# Varying a nanobody against a Thermococcus methyltransferase

A loop glutamate, offering both a negative charge and backbone hydrogen bonds, marks the site considered here on methylated-DNA--protein-cysteine methyltransferase from Thermococcus sibiricus. The binder is a 125-residue nanobody. All structures and binding effects below, however plausible, are computed rather than measured.

Target sequence: MISIKSFQIGEKEIVIAILFDKKIQGITFSFDGEQFLQERVNALVEHLTNRGVKVNLEERDSELPALVYKILIGEIRNQDGLEYLSFEGTTPFEKKVYETLTKKVKRGEVITYGELAKMLRSSPRAIGGAMKRNPYPIIVPCHRVIASNNIGNYTPKREYKRFLLETEGVKTWTS

Starting nanobody: DVQLVESGGGLVQPGGSLRLSCAASGFTFSKATMGWFRQAPGKEREFIGAIGSGRGFTYYADSEQGRFTISRDNSKNTLYLQMNSLRPEDTAVYYCAKLLNGYVIGNIEEEVDYWGQGTLVTVSS

A model of the two together, with the target as the first chain:
Amino acid sequence: MISIKSFQIGEKEIVIAILFDKKIQGITFSFDGEQFLQERVNALVEHLTNRGVKVNLEERDSELPALVYKILIGEIRNQDGLEYLSFEGTTPFEKKVYETLTKKVKRGEVITYGELAKMLRSSPRAIGGAMKRNPYPIIVPCHRVIASNNIGNYTPKREYKRFLLETEGVKTWTS
Amino acid sequence: DVQLVESGGGLVQPGGSLRLSCAASGFTFSKATMGWFRQAPGKEREFIGAIGSGRGFTYYADSEQGRFTISRDNSKNTLYLQMNSLRPEDTAVYYCAKLLNGYVIGNIEEEVDYWGQGTLVTVSS
């Protein structure tokens, strides 16, 4: 099923879409209205189906968007969201990366790709790939993983990462 | 009885546009995930895309290049396929489909609950 709700955060509206069966299969969101959300949902469905995950496009009300929103604003810890994730279609490595990141890097903190790679006995490139493929943004805080001298990239837009970090009290890096 | 009746097919010039309709009856249309397929002469049936219930989120096959748009009108129990920039290789019989449980997976034809009879689109000068 898919569940969609809109919320206010600062002066922005966020629209959160959750693909789920019993557990969360994937999360996407938009600060750029419903047309952009449609593009984000299509990309998420494609990613999951390419990994053999069965996706159901039937819309159904759920508390899951509100849970994700509460994690976004810091009312619920990121690690408490992990039990809601199915991890369907993720590799054992990706699951370990997502769980480690979520447990170790709290709201208001950041870590570099290199530092996270060291914790996992991996490489910055492998970590970067896992961040790009993260189907659970917000719960798994991939926006908190930055380059040594800038905030780094973010799907769909770098501005999304900057805004998420700013709402957590992290100063954006150099212009 | 579940019925899906496609219409709007015909002859169209290359570069032209066509809007197909699918009139649905015998089920709660607004709660169903619907899809479009096509079968070119001598080829296997090919998935074009699907549209979910509620807000009507769409999913298109990787092979689609943004020329086709799926929409629905729940007040009219009608599914639409808007086809733009038509090419000779778009010549096919186009099928409306109701999906079983709204699942979208790699072999989506196995998830079809009911098929329409099809409508022929011919793209030729």
């Amino acid at each position: 099923m898919i569940s969609i709700k809109s919320f206010q955060i600062g002066e922005k509206e966020i629209v959160i879409a959750i693909l789920f069966d019993k557990k969360i299969q994937g999360i996407t969101f938009s600060f750029d209205g419903e047309q952009f959300l449609q593009e984000r949902v299509n990309a998420l469905v494609e990613h999951l189906t390419n990994r053999g995950v069965k996706v159901n496009l039937e819309e159904r009300d759920s508390e899951l968007p509100a849970l994700v929103y509460k994690i976004l604003i810091g009312e619920i810890r990121n690690q408490d969201g992990l039990e809601y994730l199915s991890f369907e279609g993720t590799t054992p490595f990706e699951k370990k990366v997502y769980e480690t990141l979520t447990k170790k890097v709290k709201r208001g903190e950041v870590i570099t790709y290199g530092e996270l790679a060291k914790m996992l006995r991996s490489s910055p490139r492998a970590i970067g790939g896992a961040m790009k493929r993260n189907p659970y943004p917000i719960i798994v805080p991939c926006h908190r993983v930055i380059a040594s001298n800038n905030i780094g990239n973010y799907t769909p837009k770098r501005e999304y990462k900057r805004f998420l970090l700013e709402t957590e009290g992290v100063k954006t890096w150099t212009s | 009885d579940v019925q899906l009746v496609e219409s709007g097919g015909g002859l169209v010039q290359p570069g032209g546009s066509l809007r197909l309709s699918c009139a649905a009856s015998g089920f709660t249309f607004s709660k169903a995930t619907m899809g479009w397929f096509r079968q070119a002469p001598g080829k296997e049936r090919e998935f074009i895309g699907a549209i979910g219930s509620g807000r009507g989120f769409t999913y298109y096959a990787d092979s689609e290049q943004g020329r086709f748009t799926i929409s629905r009108d729940n007040s009219k129990n009608t599914l639409y396929l808007q086809m733009n920039s038509l090419r000779p290789e778009d010549t096919a019989v186009y099928y409306c489909a109701k999906l079983l449980n709204g699942y979208v997976i790699g072999n989506i034809e196995e998830e079809v609950d009911y098929w329409g009879q099809g409508t022929l689109v011919t793209v030729s000068s």

Numbering is sequential along each chain, not an antibody scheme. The glutamate is the target's Glu59. The nanobody's CDR2 loop meets it and a nearby helix, while CDR3 follows target residues Lys54 to Leu57. Each trial mutates the best nanobody so far, called the reference.

## p.Ser53Thr, p.Tyr103Thr and p.Ile105Ser

True or false: these mutations strengthen binding. True, predicted binding improves greatly, and this becomes the reference.

In CDR2, Thr53 keeps serine's hydrogen bond to the target's Glu59 backbone and adds a backbone bond with target Leu57. In CDR3, Thr103 and Ser105 still touch target Lys54, although tyrosine's contacts with target Val55 and Asn56 disappear. The added bond may help, but no mutation is tested alone.

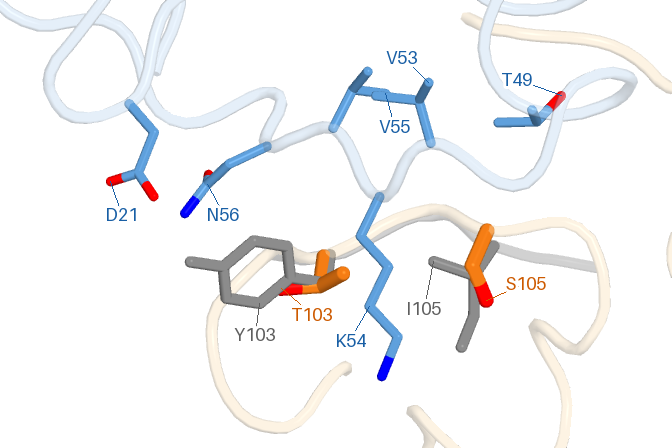
p.Tyr103Thr and p.Ile105Ser near target Lys54, Val55 and Asn56, with old side chains gray, new ones orange and target residues blue. These views use one predicted model apiece and draw its polar contacts as dashes; the text counts only contacts that most of the models share.

## p.Thr58Ser, p.Tyr59Trp and p.Val104Met

How would these mutations change engagement with the target? They weaken it sharply in the model, so the reference stays.

Beforehand, Thr58 hydrogen-bonds to target Gln38, Tyr59 lies against the helix, and Val104 rests on target Leu57. The variant cannot be placed reliably, so crowding by the larger side chains is only a guess.

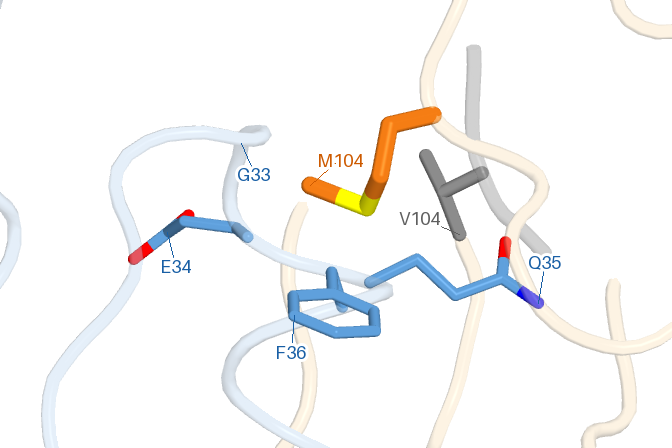
p.Val104Met, with the old binder laid onto the new pose, near target Gly33 to Phe36.

## p.Thr58Val and p.Thr103Lys

At a best estimate, does this pair strengthen, weaken or preserve binding? It slightly weakens predicted binding and is dropped.

Valine lacks threonine's hydroxyl and keeps only the backbone bond to target Gln38. Lys103 still touches target Lys54, bringing like charges together. Elsewhere, binder Arg55 loses its salt bridge to target Glu34. Any of these could contribute.

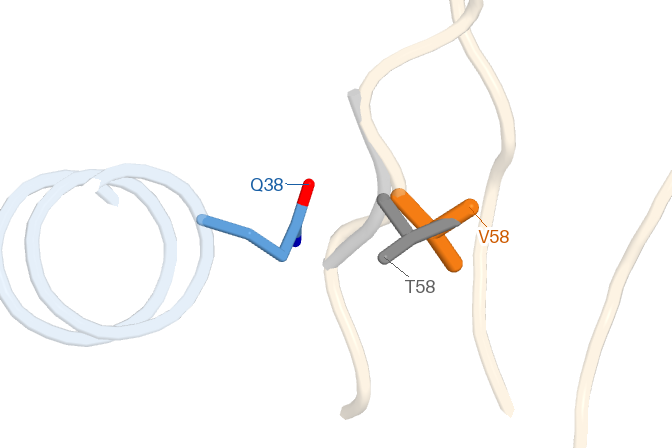
p.Thr58Val beside target Gln38.

## p.Gly52Val and p.Arg55Leu

Is this CDR2 pair deleterious to binding? Yes, severely so by prediction, and neither mutation is kept.

No dependable pose emerges. Leucine cannot reproduce arginine's salt bridges to target Glu34 and Glu59, and valine may need room that glycine, just grazing target Leu57, does not.

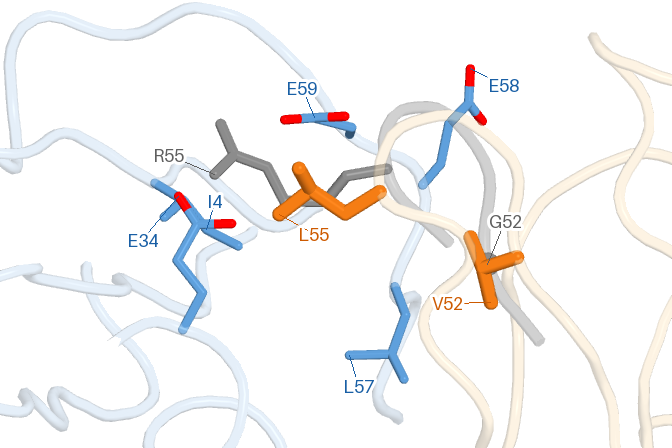
p.Arg55Leu and p.Gly52Val near target Ile4, Glu34, Leu57 and Glu59.

## p.Phe57Ile and p.Gly106Arg

True or false: this pair strengthens binding. True, modelled binding improves, and both mutations enter the reference.

Ile57 keeps phenylalanine's hydrophobic contacts with target Ile2, Ile4 and Val41, while shedding Leu37 and Gln38. Arg106 only brushes target Thr49 to Gly52, where glycine grazes Thr49 alone. New hydrogen bonds join binder Arg55 to the target's Ile4 backbone and binder Tyr59 to target Glu46, suggesting that CDR2 settles better.

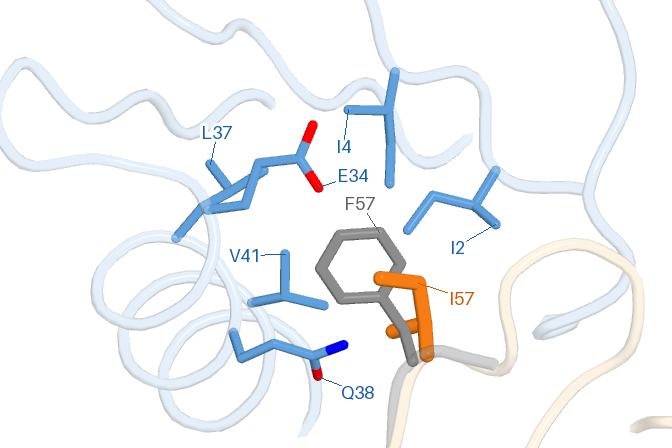
p.Phe57Ile among target Ile2, Ile4, Leu37, Gln38 and Val41.

## p.Tyr59Pro, p.Val104Met and p.Ser105Tyr

How would this trio alter engagement? Predicted engagement falls steeply, and the reference stands.

Proline removes the aromatic ring lying on the target's helix and constrains the backbone, while methionine and tyrosine add bulk where CDR3 meets target Leu57 and Lys54. Without a trustworthy pose, the cause stays open.

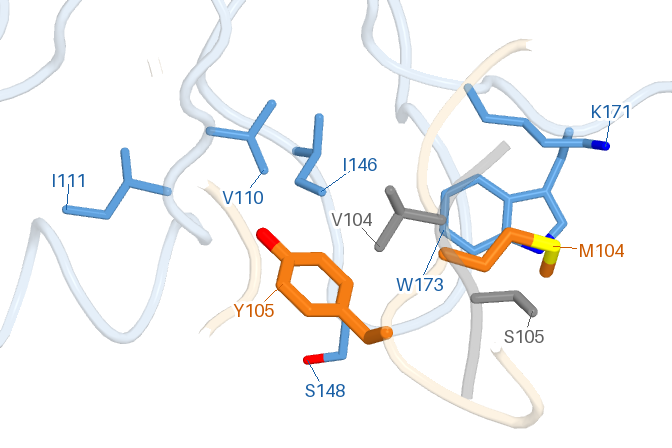
p.Val104Met and p.Ser105Tyr, with the old binder laid onto the new pose, near target Val110, Ile111, Ile146 and Trp173.

## p.Glu111Asp

Is this mutation likely to strengthen, weaken or preserve binding? It weakens it, by the computed estimate, so Glu111 stays.

Aspartate retains the salt bridge to target Lys54, but binder Gly102 loses its backbone bond with target Leu57. The shorter side chain may pull CDR3 out of position to reach the lysine.

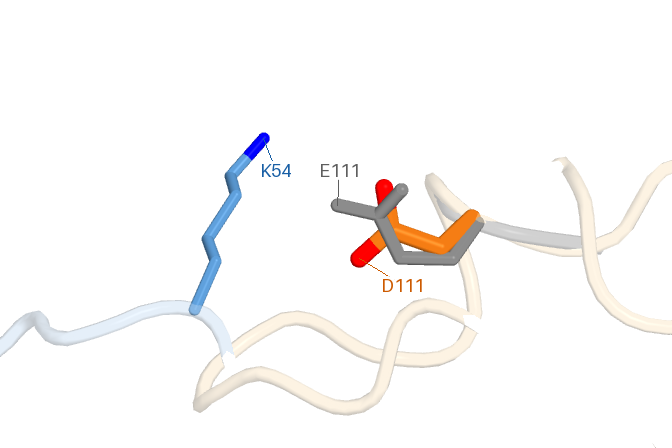
p.Glu111Asp beside target Lys54.

## p.Gly56Thr and p.Ser105Leu

Are these mutations deleterious? Yes, they are predicted to harm binding greatly and are discarded.

In the reference, Gly56 skims target Gln38 and Ser105 sits against target Lys54. The variant has no convincing placement. CDR2 may need glycine's backbone freedom, but the leucine could also be responsible.

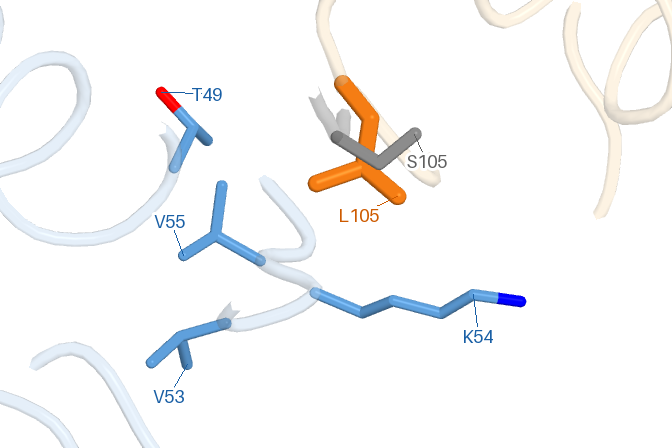
p.Ser105Leu near target Thr49, Val53, Lys54 and Val55.

## p.Arg55His

True or false: p.Arg55His strengthens binding. False; predicted binding gets much weaker, and Arg55 remains.

Histidine still touches target Ile4, but the salt bridges to target Glu34 and Glu59 become ordinary hydrogen bonds, and the bond to Ile4's backbone disappears. A shorter, mostly neutral side chain seems a poor match for these acids.

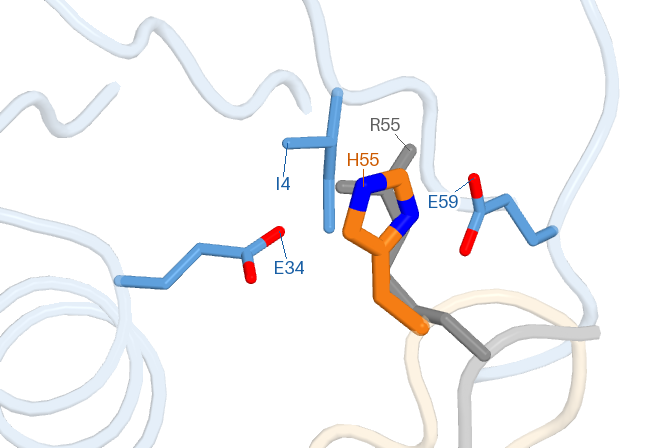
p.Arg55His with target Ile4, Glu34 and Glu59.

## p.Thr103Trp, p.Ser105Tyr and p.Arg106Ser

How would these CDR3 mutations affect engagement? They greatly weaken it in the model, and none is retained.

Trp103 spreads beyond target Lys54 to Asp21, Val55 and Asn56, and Tyr105 stays against that lysine. However, Ser106 has no lasting contact, binder Glu111 loses its salt bridge to the lysine, and binder Tyr59 loses its bond to target Glu46. Extra aromatic surface apparently cannot compensate.

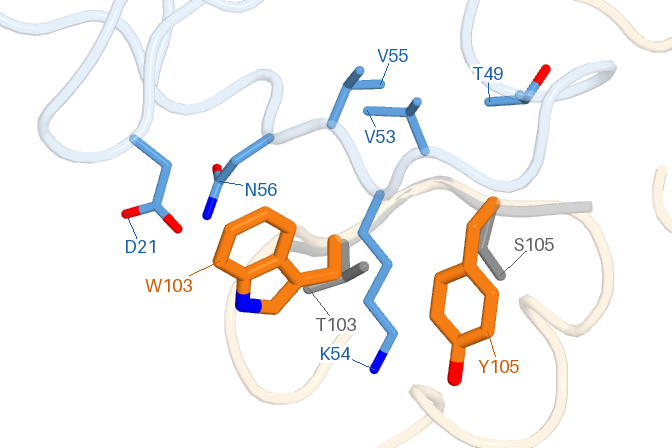
p.Thr103Trp and p.Ser105Tyr near target Asp21, Lys54, Val55 and Asn56.

## p.Arg55Tyr

What is the best estimate for p.Arg55Tyr: stronger, weaker or preserved binding? Far weaker, by this prediction, so arginine stays.

Tyrosine leans on target Ile4 and Glu34 and keeps the backbone bond to target Glu59, but forms no salt bridge. As with histidine, arginine's charge and reach look like the missing ingredients.

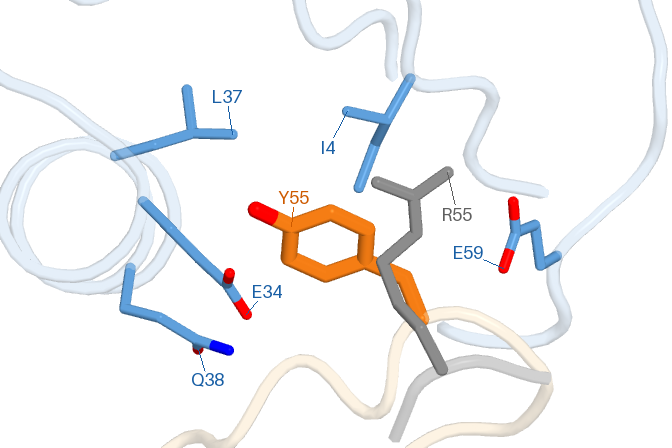
p.Arg55Tyr with target Ile4, Glu34 and Glu59.

## p.Val104Phe

Is p.Val104Phe deleterious to binding? Yes, according to the model, and Val104 is retained.

Phenylalanine preserves the backbone pairing with target Val55 and the contact with target Leu57, and now also presses against Val55. Yet binder Tyr59 parts from target Glu46, and binder Ile57 from target Ile2. The ring may be nudging CDR2 aside.

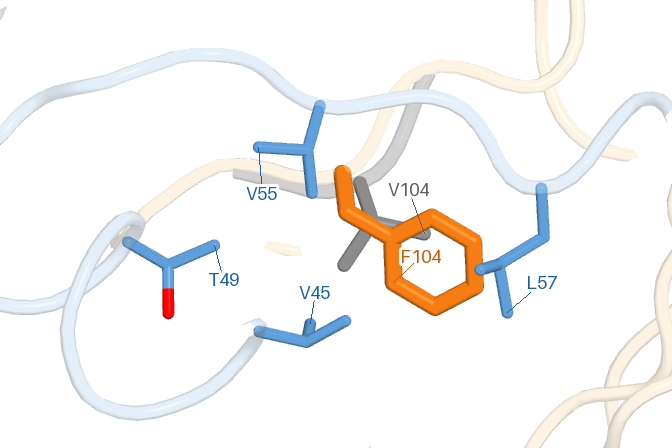
p.Val104Phe among target Val45, Thr49, Val55 and Leu57.

## p.Ile57Phe

True or false: restoring Phe57 strengthens binding. False; computed binding gets weaker, and isoleucine stays.

The ring adds contacts with target Leu37 and Gln38, but binder Arg55 loses its bond to the target's Ile4 backbone, and binder Tyr59 leaves target Asn42. This suggests that isoleucine contributes to the earlier paired gain by letting its neighbours fit.

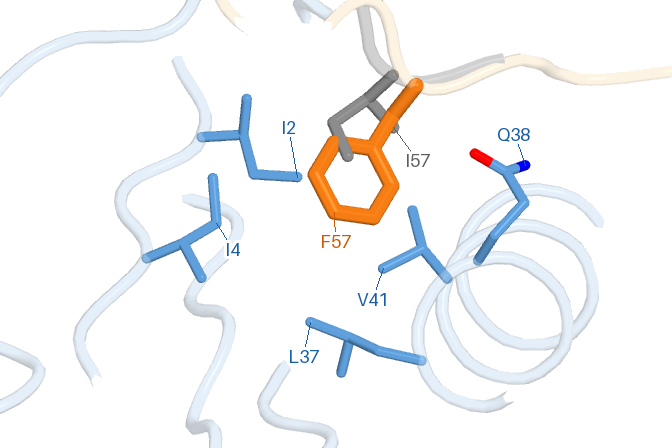
p.Ile57Phe among target Ile2, Ile4, Leu37, Gln38 and Val41.

## p.Tyr59Asn

How would p.Tyr59Asn change engagement? It is expected to weaken it, so the reference holds.

Tyrosine covers Asn42, Val45 and Glu46 on the target's helix and hydrogen-bonds to that glutamate. Asparagine reaches only Val45, and binder Arg55 and Thr58 also lose hydrogen bonding. The broad ring probably steadies CDR2.

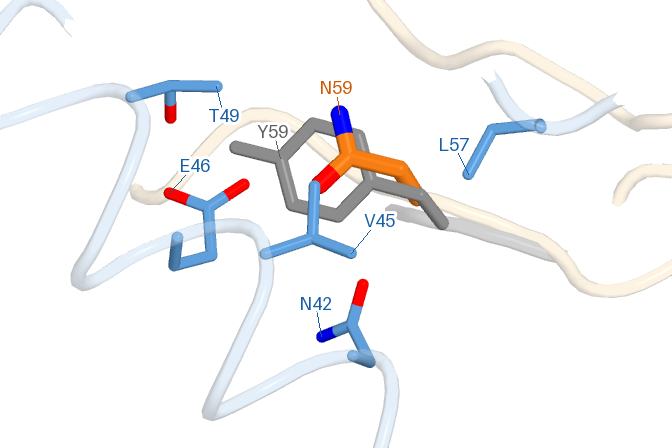
p.Tyr59Asn beside target Asn42, Val45 and Glu46.

## p.Thr103Tyr

Would restoring Tyr103 strengthen, weaken or preserve binding? It strengthens it slightly, by the computed estimate, giving a new reference.

Threonine touches only target Lys54, whereas tyrosine extends along target Val55 and Asn56 and hydrogen-bonds to target Asp21. A long ring with a polar tip seems to suit this loop. The first trial's gain therefore probably comes from p.Ser53Thr, p.Ile105Ser or both.

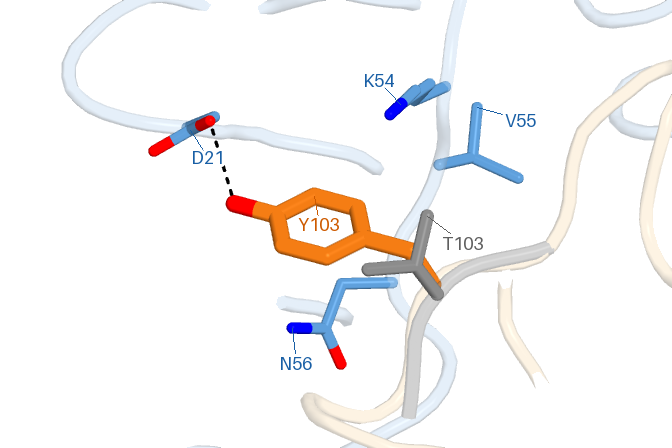
p.Thr103Tyr with target Asp21, Lys54, Val55 and Asn56.

## p.Thr33Val and p.Thr58Val

Is this pair deleterious to binding? No, it is predicted to be about neutral, and the reference is unchanged.

In CDR1, Val33 turns a glancing touch on target Leu57 into closer packing, while Val58 in CDR2 gives up hydrogen bonding to target Gln38. The effects may cancel, or both may be small.

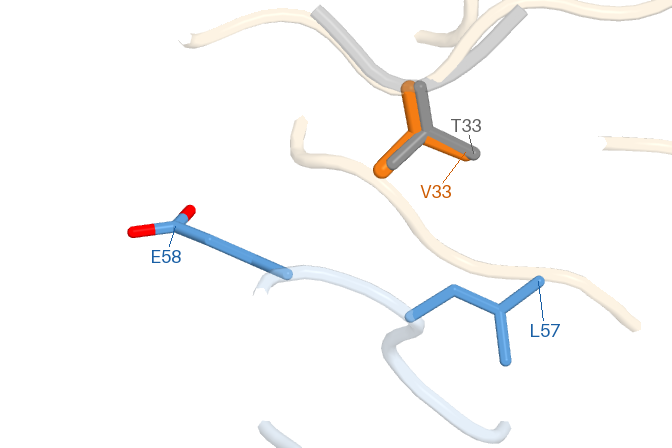
p.Thr33Val near target Leu57 and Glu58.

## p.Gly52Ile and p.Thr53Lys

True or false: these mutations strengthen binding. False; modelled binding gets far weaker, and both are dropped.

Ile52 lies against target Leu57 and Glu58, and Lys53 forms a salt bridge with that glutamate. But threonine's bonds to the target backbone vanish, as do binder Arg55's backbone-mediated bonds with target Ile4 and Glu59. Added bulk plausibly displaces CDR2.

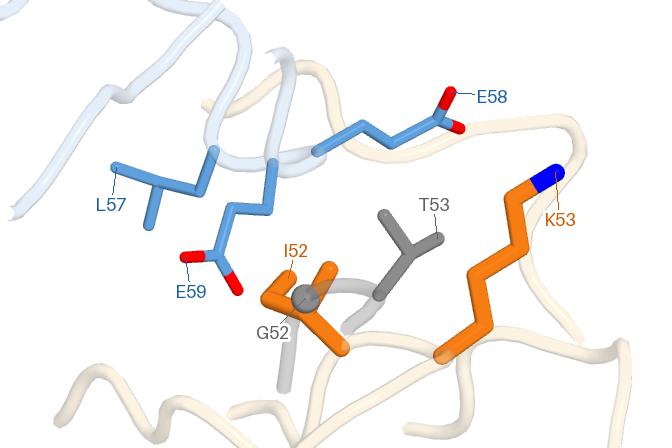
p.Thr53Lys and p.Gly52Ile beside target Leu57, Glu58 and Glu59.

## p.Ile57Phe alongside Tyr103

How would p.Ile57Phe change engagement with Tyr103 in place? It again weakens predicted engagement, so Ile57 remains.

Phenylalanine reaches target Leu37, but once more binder Arg55 loses its bond to the target's Ile4 backbone and binder Tyr59 leaves target Asn42. The repetition supports the idea that the ring disturbs its neighbours.

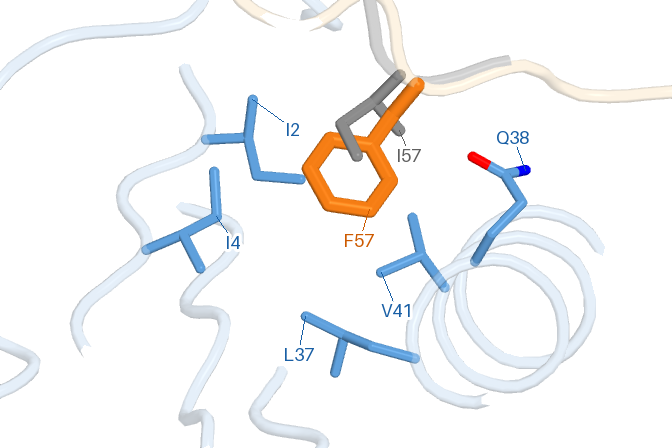
p.Ile57Phe with target Ile2, Ile4, Leu37, Gln38 and Val41.

## What this target wants from a binder

The best design of the series carries p.Ser53Thr, p.Phe57Ile, p.Ile105Ser and p.Gly106Arg, with Tyr103 as at the start. It ranks far above the starting nanobody, and its interface is predicted with confidence.

Its sequence: DVQLVESGGGLVQPGGSLRLSCAASGFTFSKATMGWFRQAPGKEREFIGAIGTGRGITYYADSEQGRFTISRDNSKNTLYLQMNSLRPEDTAVYYCAKLLNGYVSRNIEEEVDYWGQGTLVTVSS

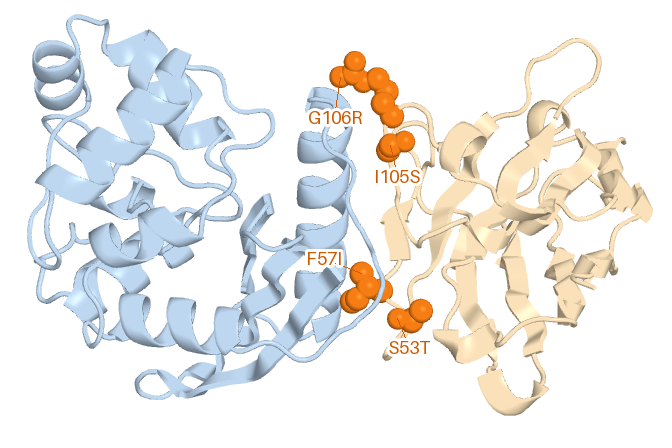
The whole complex, with the target pale blue, the binder pale orange and side chains that differ from the start as orange spheres.

In CDR2, the predictions favor arginine at 55 to bridge target Glu34 and Glu59, and isoleucine at 57 for the hydrophobic patch of target Ile2, Ile4 and Val41. They also favor tyrosine at 59 across the helix. Threonine at 53 bonds to the target's loop backbone, though its benefit is never isolated.

In CDR3, they favor backbone pairing through Gly102 and a compact Val104, glutamate over aspartate at 111 for target Lys54, and, slightly, tyrosine at 103 for target Asp21. The case for Ser105 and Arg106 rests only on combined mutations.

They disfavor removing the charge at binder position 55, shrinking Tyr59, or placing phenylalanine at 57 or 104. Bulk at 52, 53, 56 and 105 is also suspect, with less certainty. Overall, the predictions favor side chains that fit without disturbing the salt bridges and backbone hydrogen bonds around them.